# Mutating a minibinder against a HicB-like antitoxin

The starting design is a helical minibinder of 82 residues that lays its third helix across the target, with support from its first. The target is a HicB-like antitoxin domain-containing protein from Hyphomicrobiales, possibly just one domain of it.

Starting design: HVERVLAELQRLLRQRVAVAQEEEADEALFFRLVDRYKEIYDRNKGYFSDYDAVFWRNQFREALYYFYYFRRKRREARAARQ

Target: MSAEQSYTFYTHSSSAESENDRWAYTGIPDIFYGDAESARREVLALRDEVTAEAEEDWSPRRLEKIETLPITKETILALLNDGVGSLVKSYEVIDVIN

The two are predicted to dock like this:
Amino acid sequence: MSAEQSYTFYTHSSSAESENDRWAYTGIPDIFYGDAESARREVLALRDEVTAEAEEDWSPRRLEKIETLPITKETILALLNDGVGSLVKSYEVIDVIN
Amino acid sequence: HVERVLAELQRLLRQRVAVAQEEEADEALFFRLVDRYKEIYDRNKGYFSDYDAVFWRNQFREALYYFYYFRRKRREARAARQ
């Protein structure tokens, strides 16, 4: 009947973390962006702040692209109950920002 | 013993995330919690597995990035209102 739509979003994570556990609950929410350039700008801004304050070493960050499962009542329930990982159909690292 | 230390680190992490999200975030409180976290981590890291050491060190870093993100967004929002 109606077309079910998948979406593409972007995020980032530390290269020090295993990709195998990418969506495991850590207590810190991921931040998602509608396009790759918005995500890239954010990572660069973070790097600028970290290097300017010298409180922590910069860890290279993966720039990540995800495609969601089709958005339905069932996939929304999975998101609400099991977290973002349950909504991810495909995952790709598109850059590493050193 | 190790389980209690990990639970305390998790508790401090949650506190830092909550402070970072507040509209009028208390930056001094955030960095005091960062210092407390580091103290507990450093005092106990000799008891951690290699996995736990990497994991908890990285969570410390991620909390800082989360704070910087929301601080920047709050500054942008204030500037837009003026």
């Amino acid at each position: 009947m109606s077309a079910e739509q998948s979406y593409t979003f972007y995020t980032h994570s530390s290269s020090a973390e295993s990709e195998n556990d990418r969506w495991a609950y850590t207590g810190i929410p991921d931040i998602f962006y509608g396009d790759a350039e918005s995500a890239r700008r954010e990572v660069l801004a973070l790097r600028d702040e970290v290097t300017a304050e010298a409180e922590e070493d910069w860890s290279p960050r993966r720039l990540e692209k995800i495609e969601t499962l089709p958005i339905t009542k069932e996939t929304i329930l999975a998101l609400l109950n099991d977290g973002v990982g349950s909504l991810v159909k495909s995952y790709e690292v598109i850059d590493v920002i050193n | 013993h190790v389980e209690r230390v990990l639970a305390e680190l998790q508790r401090l992490l949650r506190q830092r995330v909550a402070v970072a999200q507040e509209e009028e975030a208390d930056e001094a409180l955030f960095f005091r919690l960062v210092d407390r976290y580091k103290e507990i981590y450093d005092r106990n890291k000799g008891y951690f597995s290699d996995y736990d050491a990497v994991f908890w060190r990285n969570q410390f870093r991620e909390a800082l990035y989360y704070f910087y993100y929301f601080r920047r967004k709050r500054r942008e929002a204030r500037a837009a209102r003026q």

Binder Y65, Y66 and Y69 cover a largely hydrophobic surface, while R71, R72 and K73 pair with glutamates on a target helix. Binder L13 and V17 rest against I28 in a target loop.

All structures and binding outcomes here are computed predictions, not measurements. Each variant is made from, and compared with, the best design so far, called the reference.

## Y66V and R72Y

Binder Y66 touches target I28, P29 and I31, while binder R72 forms salt bridges with target E42 and E49 and touches A45. What do Y66V and R72Y do together?

They are predicted to destabilize the complex, and no reliable binding pose emerges. Lost loop coverage, lost charge pairing or both could be responsible.

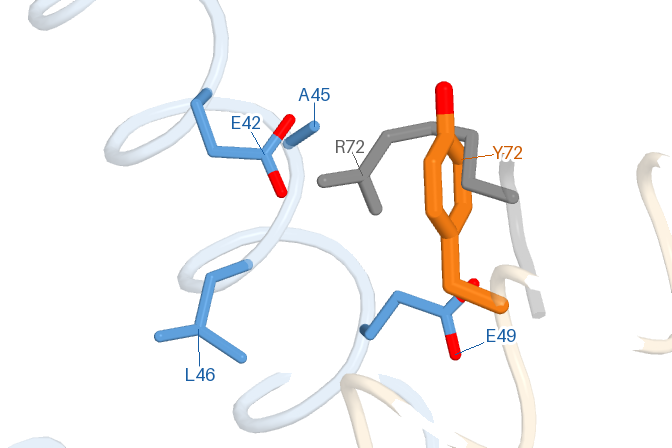
R72Y beside target E42, A45, L46 and E49, with the old side chain gray, the new one orange and target residues blue. Throughout, dashed lines are the polar contacts of just the one model drawn; some don't hold up in repeat predictions, and the text doesn't count them.

## Y68L

Binder Y68, on helix 3, lies against target E49, V50 and E53. How does leucine fare there?

Y68L is predicted to stabilize the complex and joins the reference. Leucine touches only target E49, and binder E62 now sits near the like-charged target E17. These contacts do not explain the gain, though a smaller side chain may fit more easily.

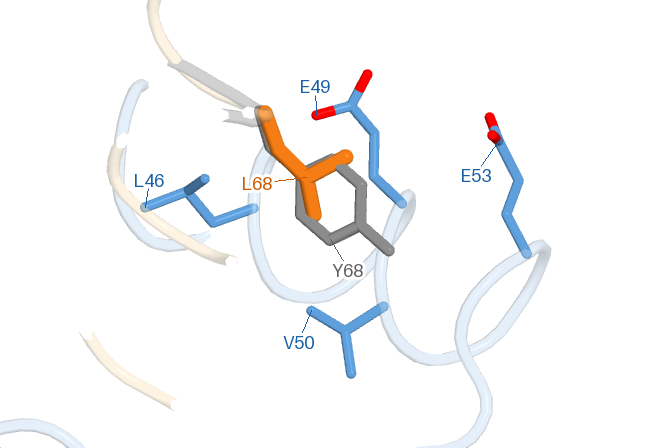
Y68L beside target L46, E49, V50 and E53.

## R71N

Binder R71 forms a salt bridge with target E53. What follows from R71N?

Predicted stability falls, and the binder's placement becomes uncertain. Short, neutral asparagine probably cannot replace arginine against this acidic helix.

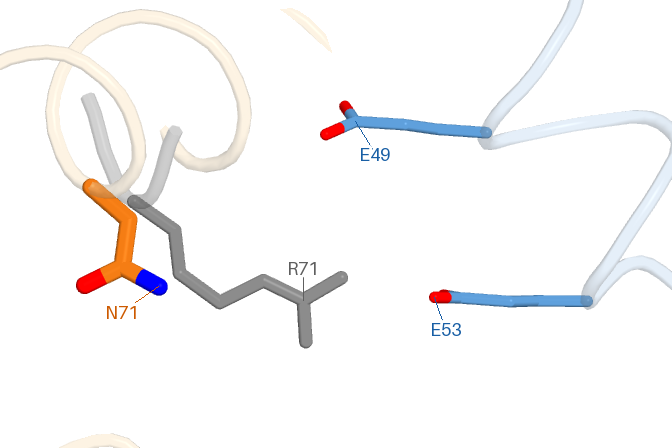
R71N beside target E49 and E53.

## Y65W

Binder Y65 nestles among target L46, V50, W58 and R61. What happens with tryptophan?

Y65W is predicted to destabilize the complex. Tryptophan touches the same residues, so the contacts offer no explanation; its larger ring may fit less well.

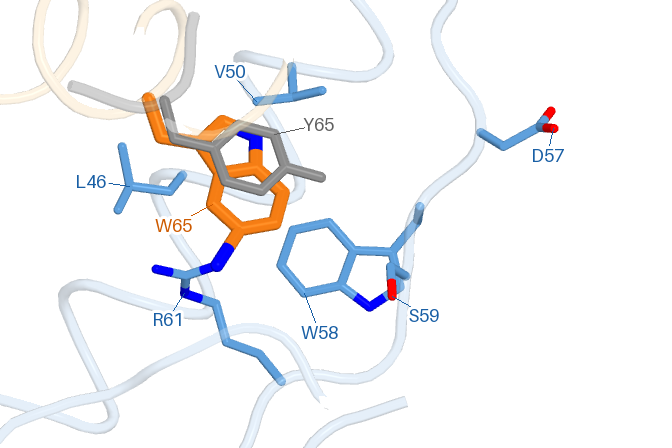
Y65W among target L46, V50, W58 and R61.

## Y65Q

What if binder Y65, in that same site by target L46 and V50, becomes glutamine?

A large destabilization is predicted, with no dependable pose. Taken with Y65W, this suggests that the site prefers a ring of about tyrosine's size.

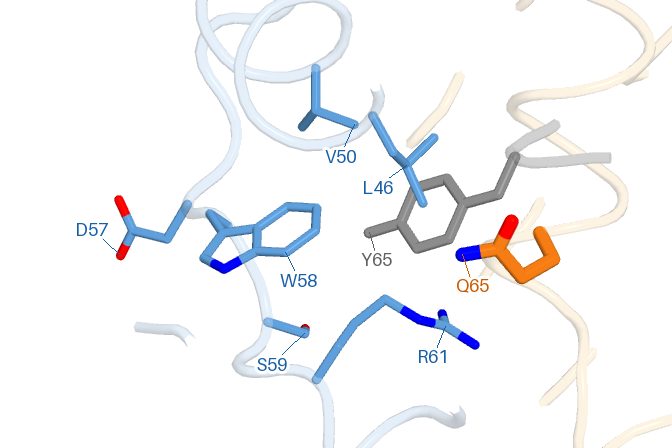
Y65Q among target L46, V50, W58 and R61.

## R61Y and E62Q

Binder R61 touches target S59, and binder E62 pairs with target R61 while lying near target E17. How do R61Y and E62Q fare?

The pair is predicted to destabilize the complex. The tyrosine touches target E56 and the glutamine target I28. Binder R57 loses its salt bridge to target E56, and binder Q59 its hydrogen bond to target E17. Losing these and the E62 bridge may outweigh any relief from repulsion.

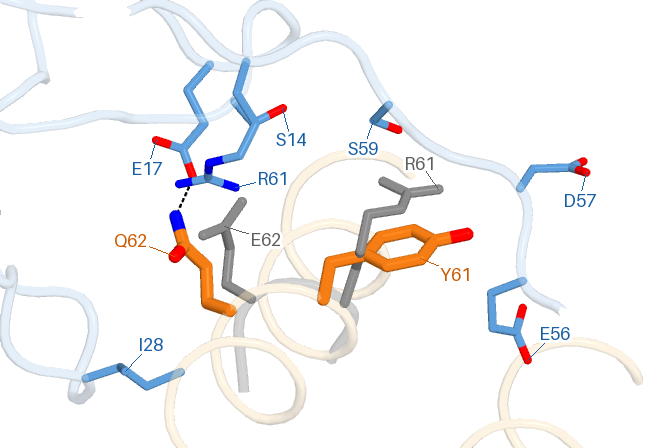
R61Y and E62Q near target E17, I28, E56, S59 and R61.

## Q21S and R75P

Binder Q21 on helix 1 grazes target P29, while binder R75 on helix 3 has no lasting target contact. What do Q21S and R75P do?

They are predicted to destabilize the complex, leaving the pose unresolved. Proline may disrupt helix 3, but its effect cannot be separated from serine's.

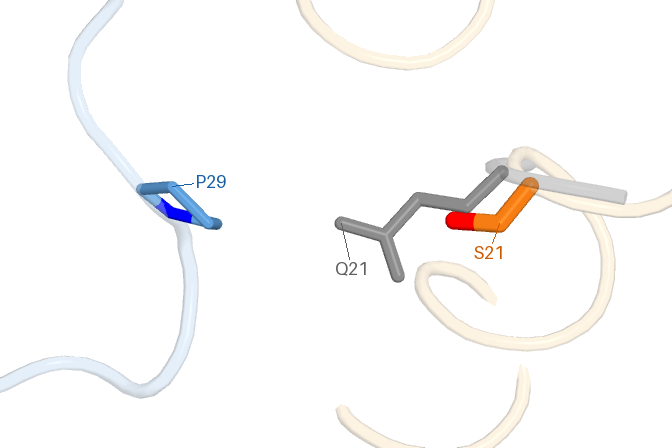
Q21S beside target P29.

## F60N

Binder F60, on helix 3, rests against target E56. What does asparagine change?

F60N is predicted to stabilize the complex and is carried forward. Asparagine makes no persistent target contact, while binder V17 gains one with target P29. Removing a hydrophobic ring from beside a carboxylate may let the binder settle differently.

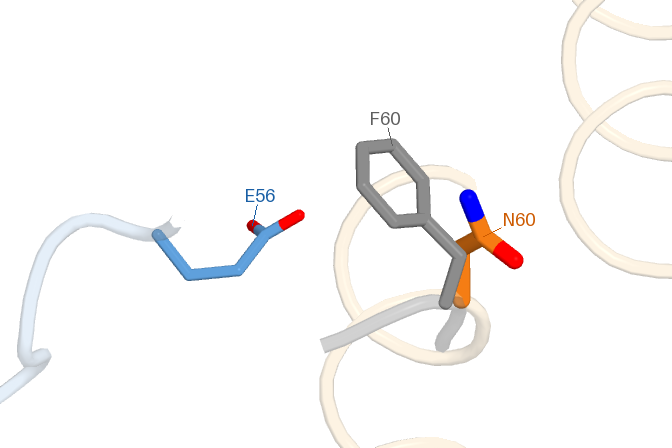
F60N beside target E56.

## E62Y

Binder E62 forms a salt bridge with target R61. How does tyrosine compare?

The prediction is a less stable complex. Tyrosine hydrogen-bonds to target S14 and E17, but binder R61 leaves target S59 and binder Y65 leaves target W58. The salt bridge may help hold this stretch of helix in place.

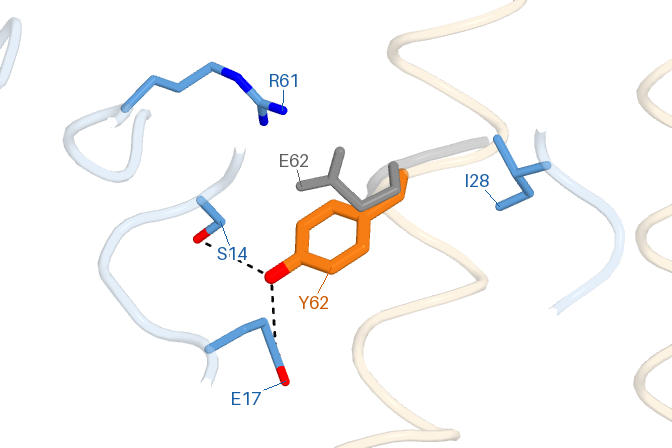
E62Y near target S14, E17, I28 and R61.

## R72F

Binder R72 bridges target E42 and E49 and lies over A45. What does R72F do on its own?

It is predicted to destabilize the complex greatly, and the binder cannot be placed reliably. An uncharged ring presumably leaves both glutamates without an important partner.

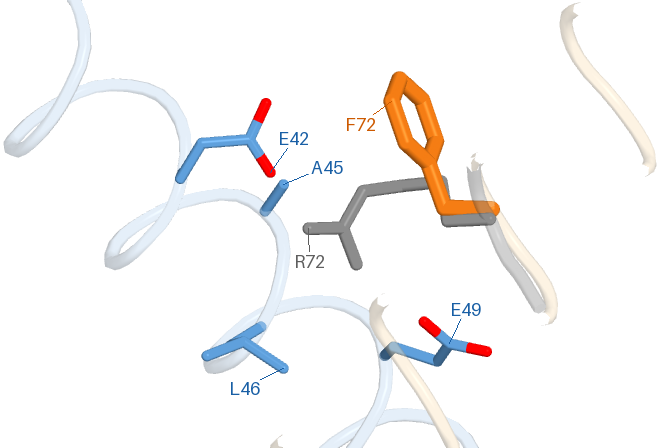
R72F laid onto the reference pose, near target E42, A45, L46 and E49.

## Q10H and R72W

Binder Q10 on helix 1 brushes target Y25 and T26, and binder R72 pairs with target E42 and E49. What comes of Q10H with R72W?

Predicted stability drops sharply, and no clear pose is found. The result fits a need for charge at binder position 72, although histidine may contribute.

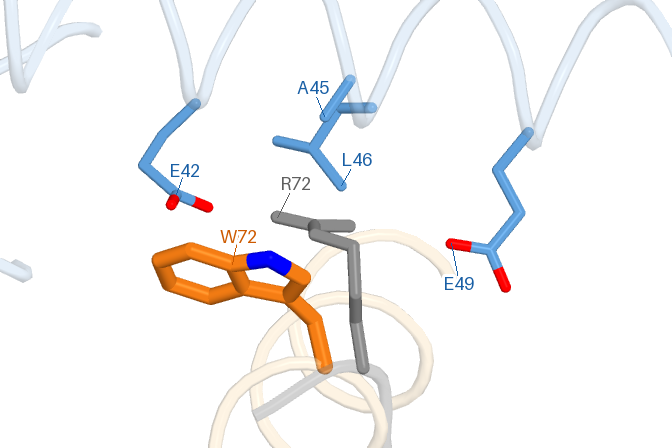
R72W laid onto the reference pose, near target E42, A45, L46 and E49.

## V34A and I40V

Binder V34 and I40 sit on helix 2, without sustained target contact. What is the effect of V34A and I40V?

Together they are predicted to stabilize the complex, and both enter the reference. Neither new residue engages the target, so the contacts leave this unexplained. The binder's own helices may fit together differently.

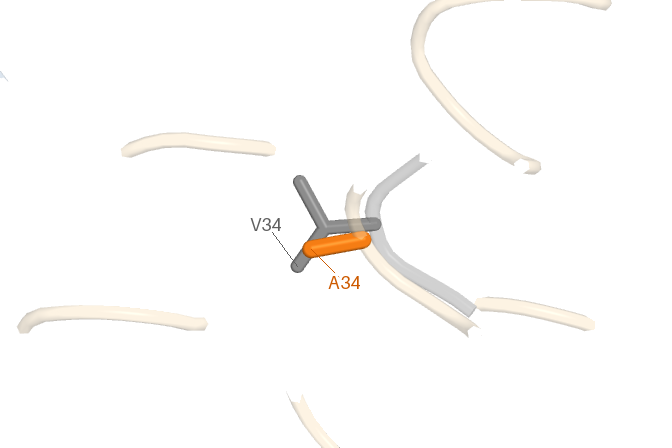
V34A, with no target residue close enough to draw.

## F31Y

Binder F31, also on helix 2, has no regular contact with the target. What does adding a hydroxyl through F31Y do?

Predicted stability is essentially unchanged, and the reference stays. Tyrosine likewise remains off the interface.

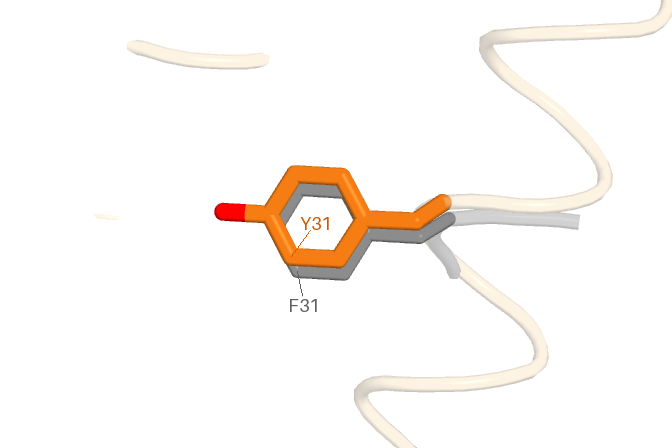
F31Y, with no target residue close enough to draw.

## L68R

Binder L68 now touches target L46 and E49. How does arginine fare beside this acidic helix?

L68R is predicted to destabilize the complex severely, with no trustworthy pose. Despite the nearby glutamates, this position may need a compact nonpolar group against target L46.

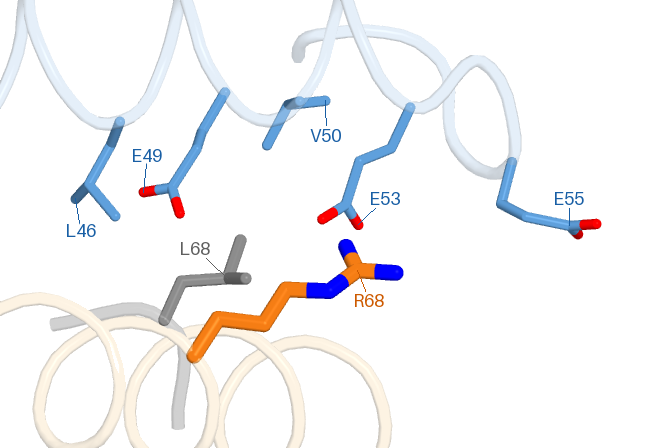
L68R laid onto the reference pose, near target L46, E49, V50 and E53.

## L68Q and R72L

Binder L68 meets target L46 and E49, and binder R72 bridges target E42 and E49. What results from L68Q with R72L?

This variant is predicted to destabilize the complex. Glutamine touches target E49 and leucine target A45. Binder K73 gains a salt bridge to target E42, and binder Q10 a hydrogen bond to the backbone of target Y25. These may only partly offset the lost contacts.

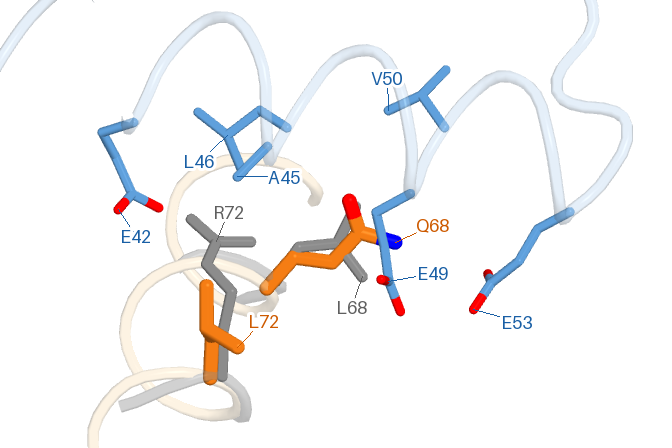
L68Q and R72L along target E42, A45, L46 and E49.

## Q59L and Y66P

On helix 3, binder Q59 hydrogen-bonds to target E17, and binder Y66 covers target I28, P29 and I31. What do Q59L and Y66P bring?

A much less stable complex is predicted. Leucine touches target T26 and I28, proline keeps target I28 and P29 but loses I31, and binder F55 leaves target E17. A mid-helix proline is a plausible cause, though the lost hydrogen bond may also matter.

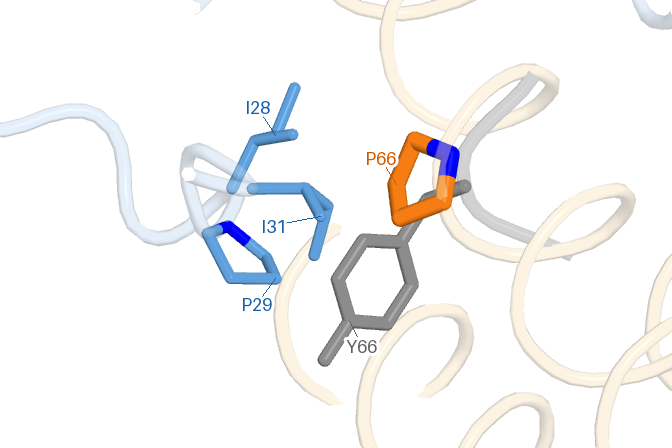
Y66P beside target I28, P29 and I31.

## F31Y and Y41F

Neither F31 nor Y41 on binder helix 2 consistently touches the target. What happens when F31Y is combined with Y41F?

The pair is predicted to stabilize the complex, and both are kept. They stay off the interface, but binder Q10 gains contact with target Y25, and binder Y51 touches target D21 and hydrogen-bonds to the backbone of target S18. Since F31Y alone changed little, Y41F seems to matter, alone or with Y31, perhaps by shifting the helices.

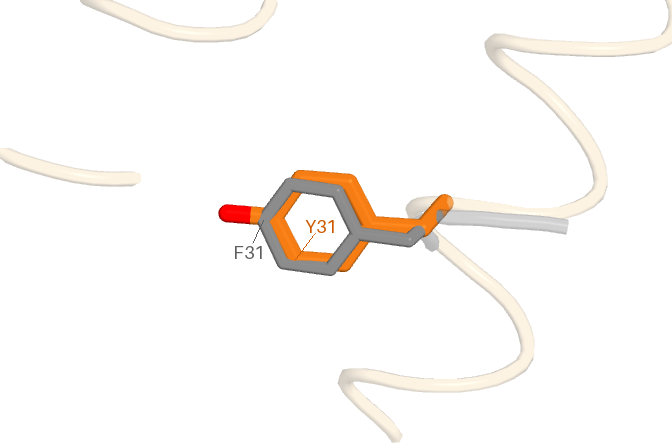
F31Y, with no target residue near enough to show.

## F55R and F70M

On helix 3, binder F55 lies against target E17 and T26, and binder F70 skims target I31. How do F55R and F70M fare?

They are predicted to destabilize the complex. Arginine only grazes target E17, A24, Y25 and T26, and methionine holds no target contact. Binder Q10, L13 and V17 lose contacts with target Y25, T26 and P29, respectively. Binder N58 and R61 reach target E17 and S59, and binder Q10 hydrogen-bonds to the target T26 backbone, but these gains apparently do not offset looser packing on the loop.

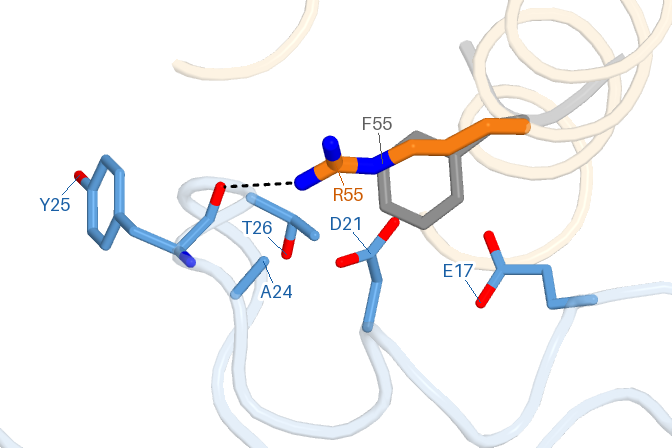
F55R near target E17, D21, A24, Y25 and T26.

## The resulting design

The best design carries F31Y, V34A, I40V, Y41F, F60N and Y68L. Together they are predicted to stabilize the complex greatly relative to the start, and the interface is modelled with confidence.

Final sequence: HVERVLAELQRLLRQRVAVAQEEEADEALFYRLADRYKEVFDRNKGYFSDYDAVFWRNQNREALYYFLYFRRKRREARAARQ

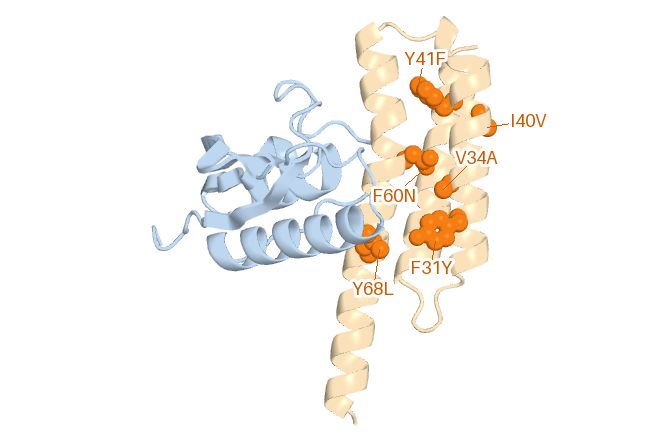
The final complex, with the target pale blue, the binder pale orange and side chains that differ from the start as orange spheres.

## What this target wants from a binder

The predictions favor a helix with a hydrophobic center flanked by matched charges. Binder Y65 suits the site around target L46, V50 and W58 better than tryptophan or glutamine, and leucine is the best residue tried at binder position 68. Binder Y66 and Y69 cover the surface around target I28, I31 and Y33, though Y69 is untested. Binder R71 and R72 supply positive charge to target E49 and E42, while binder E62 pairs with target R61.

Binder Q10, L13, R14, V17, Y51, F55, W56 and Q59 line the target's loops with nonpolar contacts and hydrogen bonds. The predictions also favor small, polar asparagine over phenylalanine at binder position 60, and some conservative changes in helix 2.

They disfavor removing the charges at binder positions 62, 71 and 72, above all with a ring at 72, and placing arginine at 68. Proline in helix 3 also looks unfavorable, although it appears only alongside other mutations.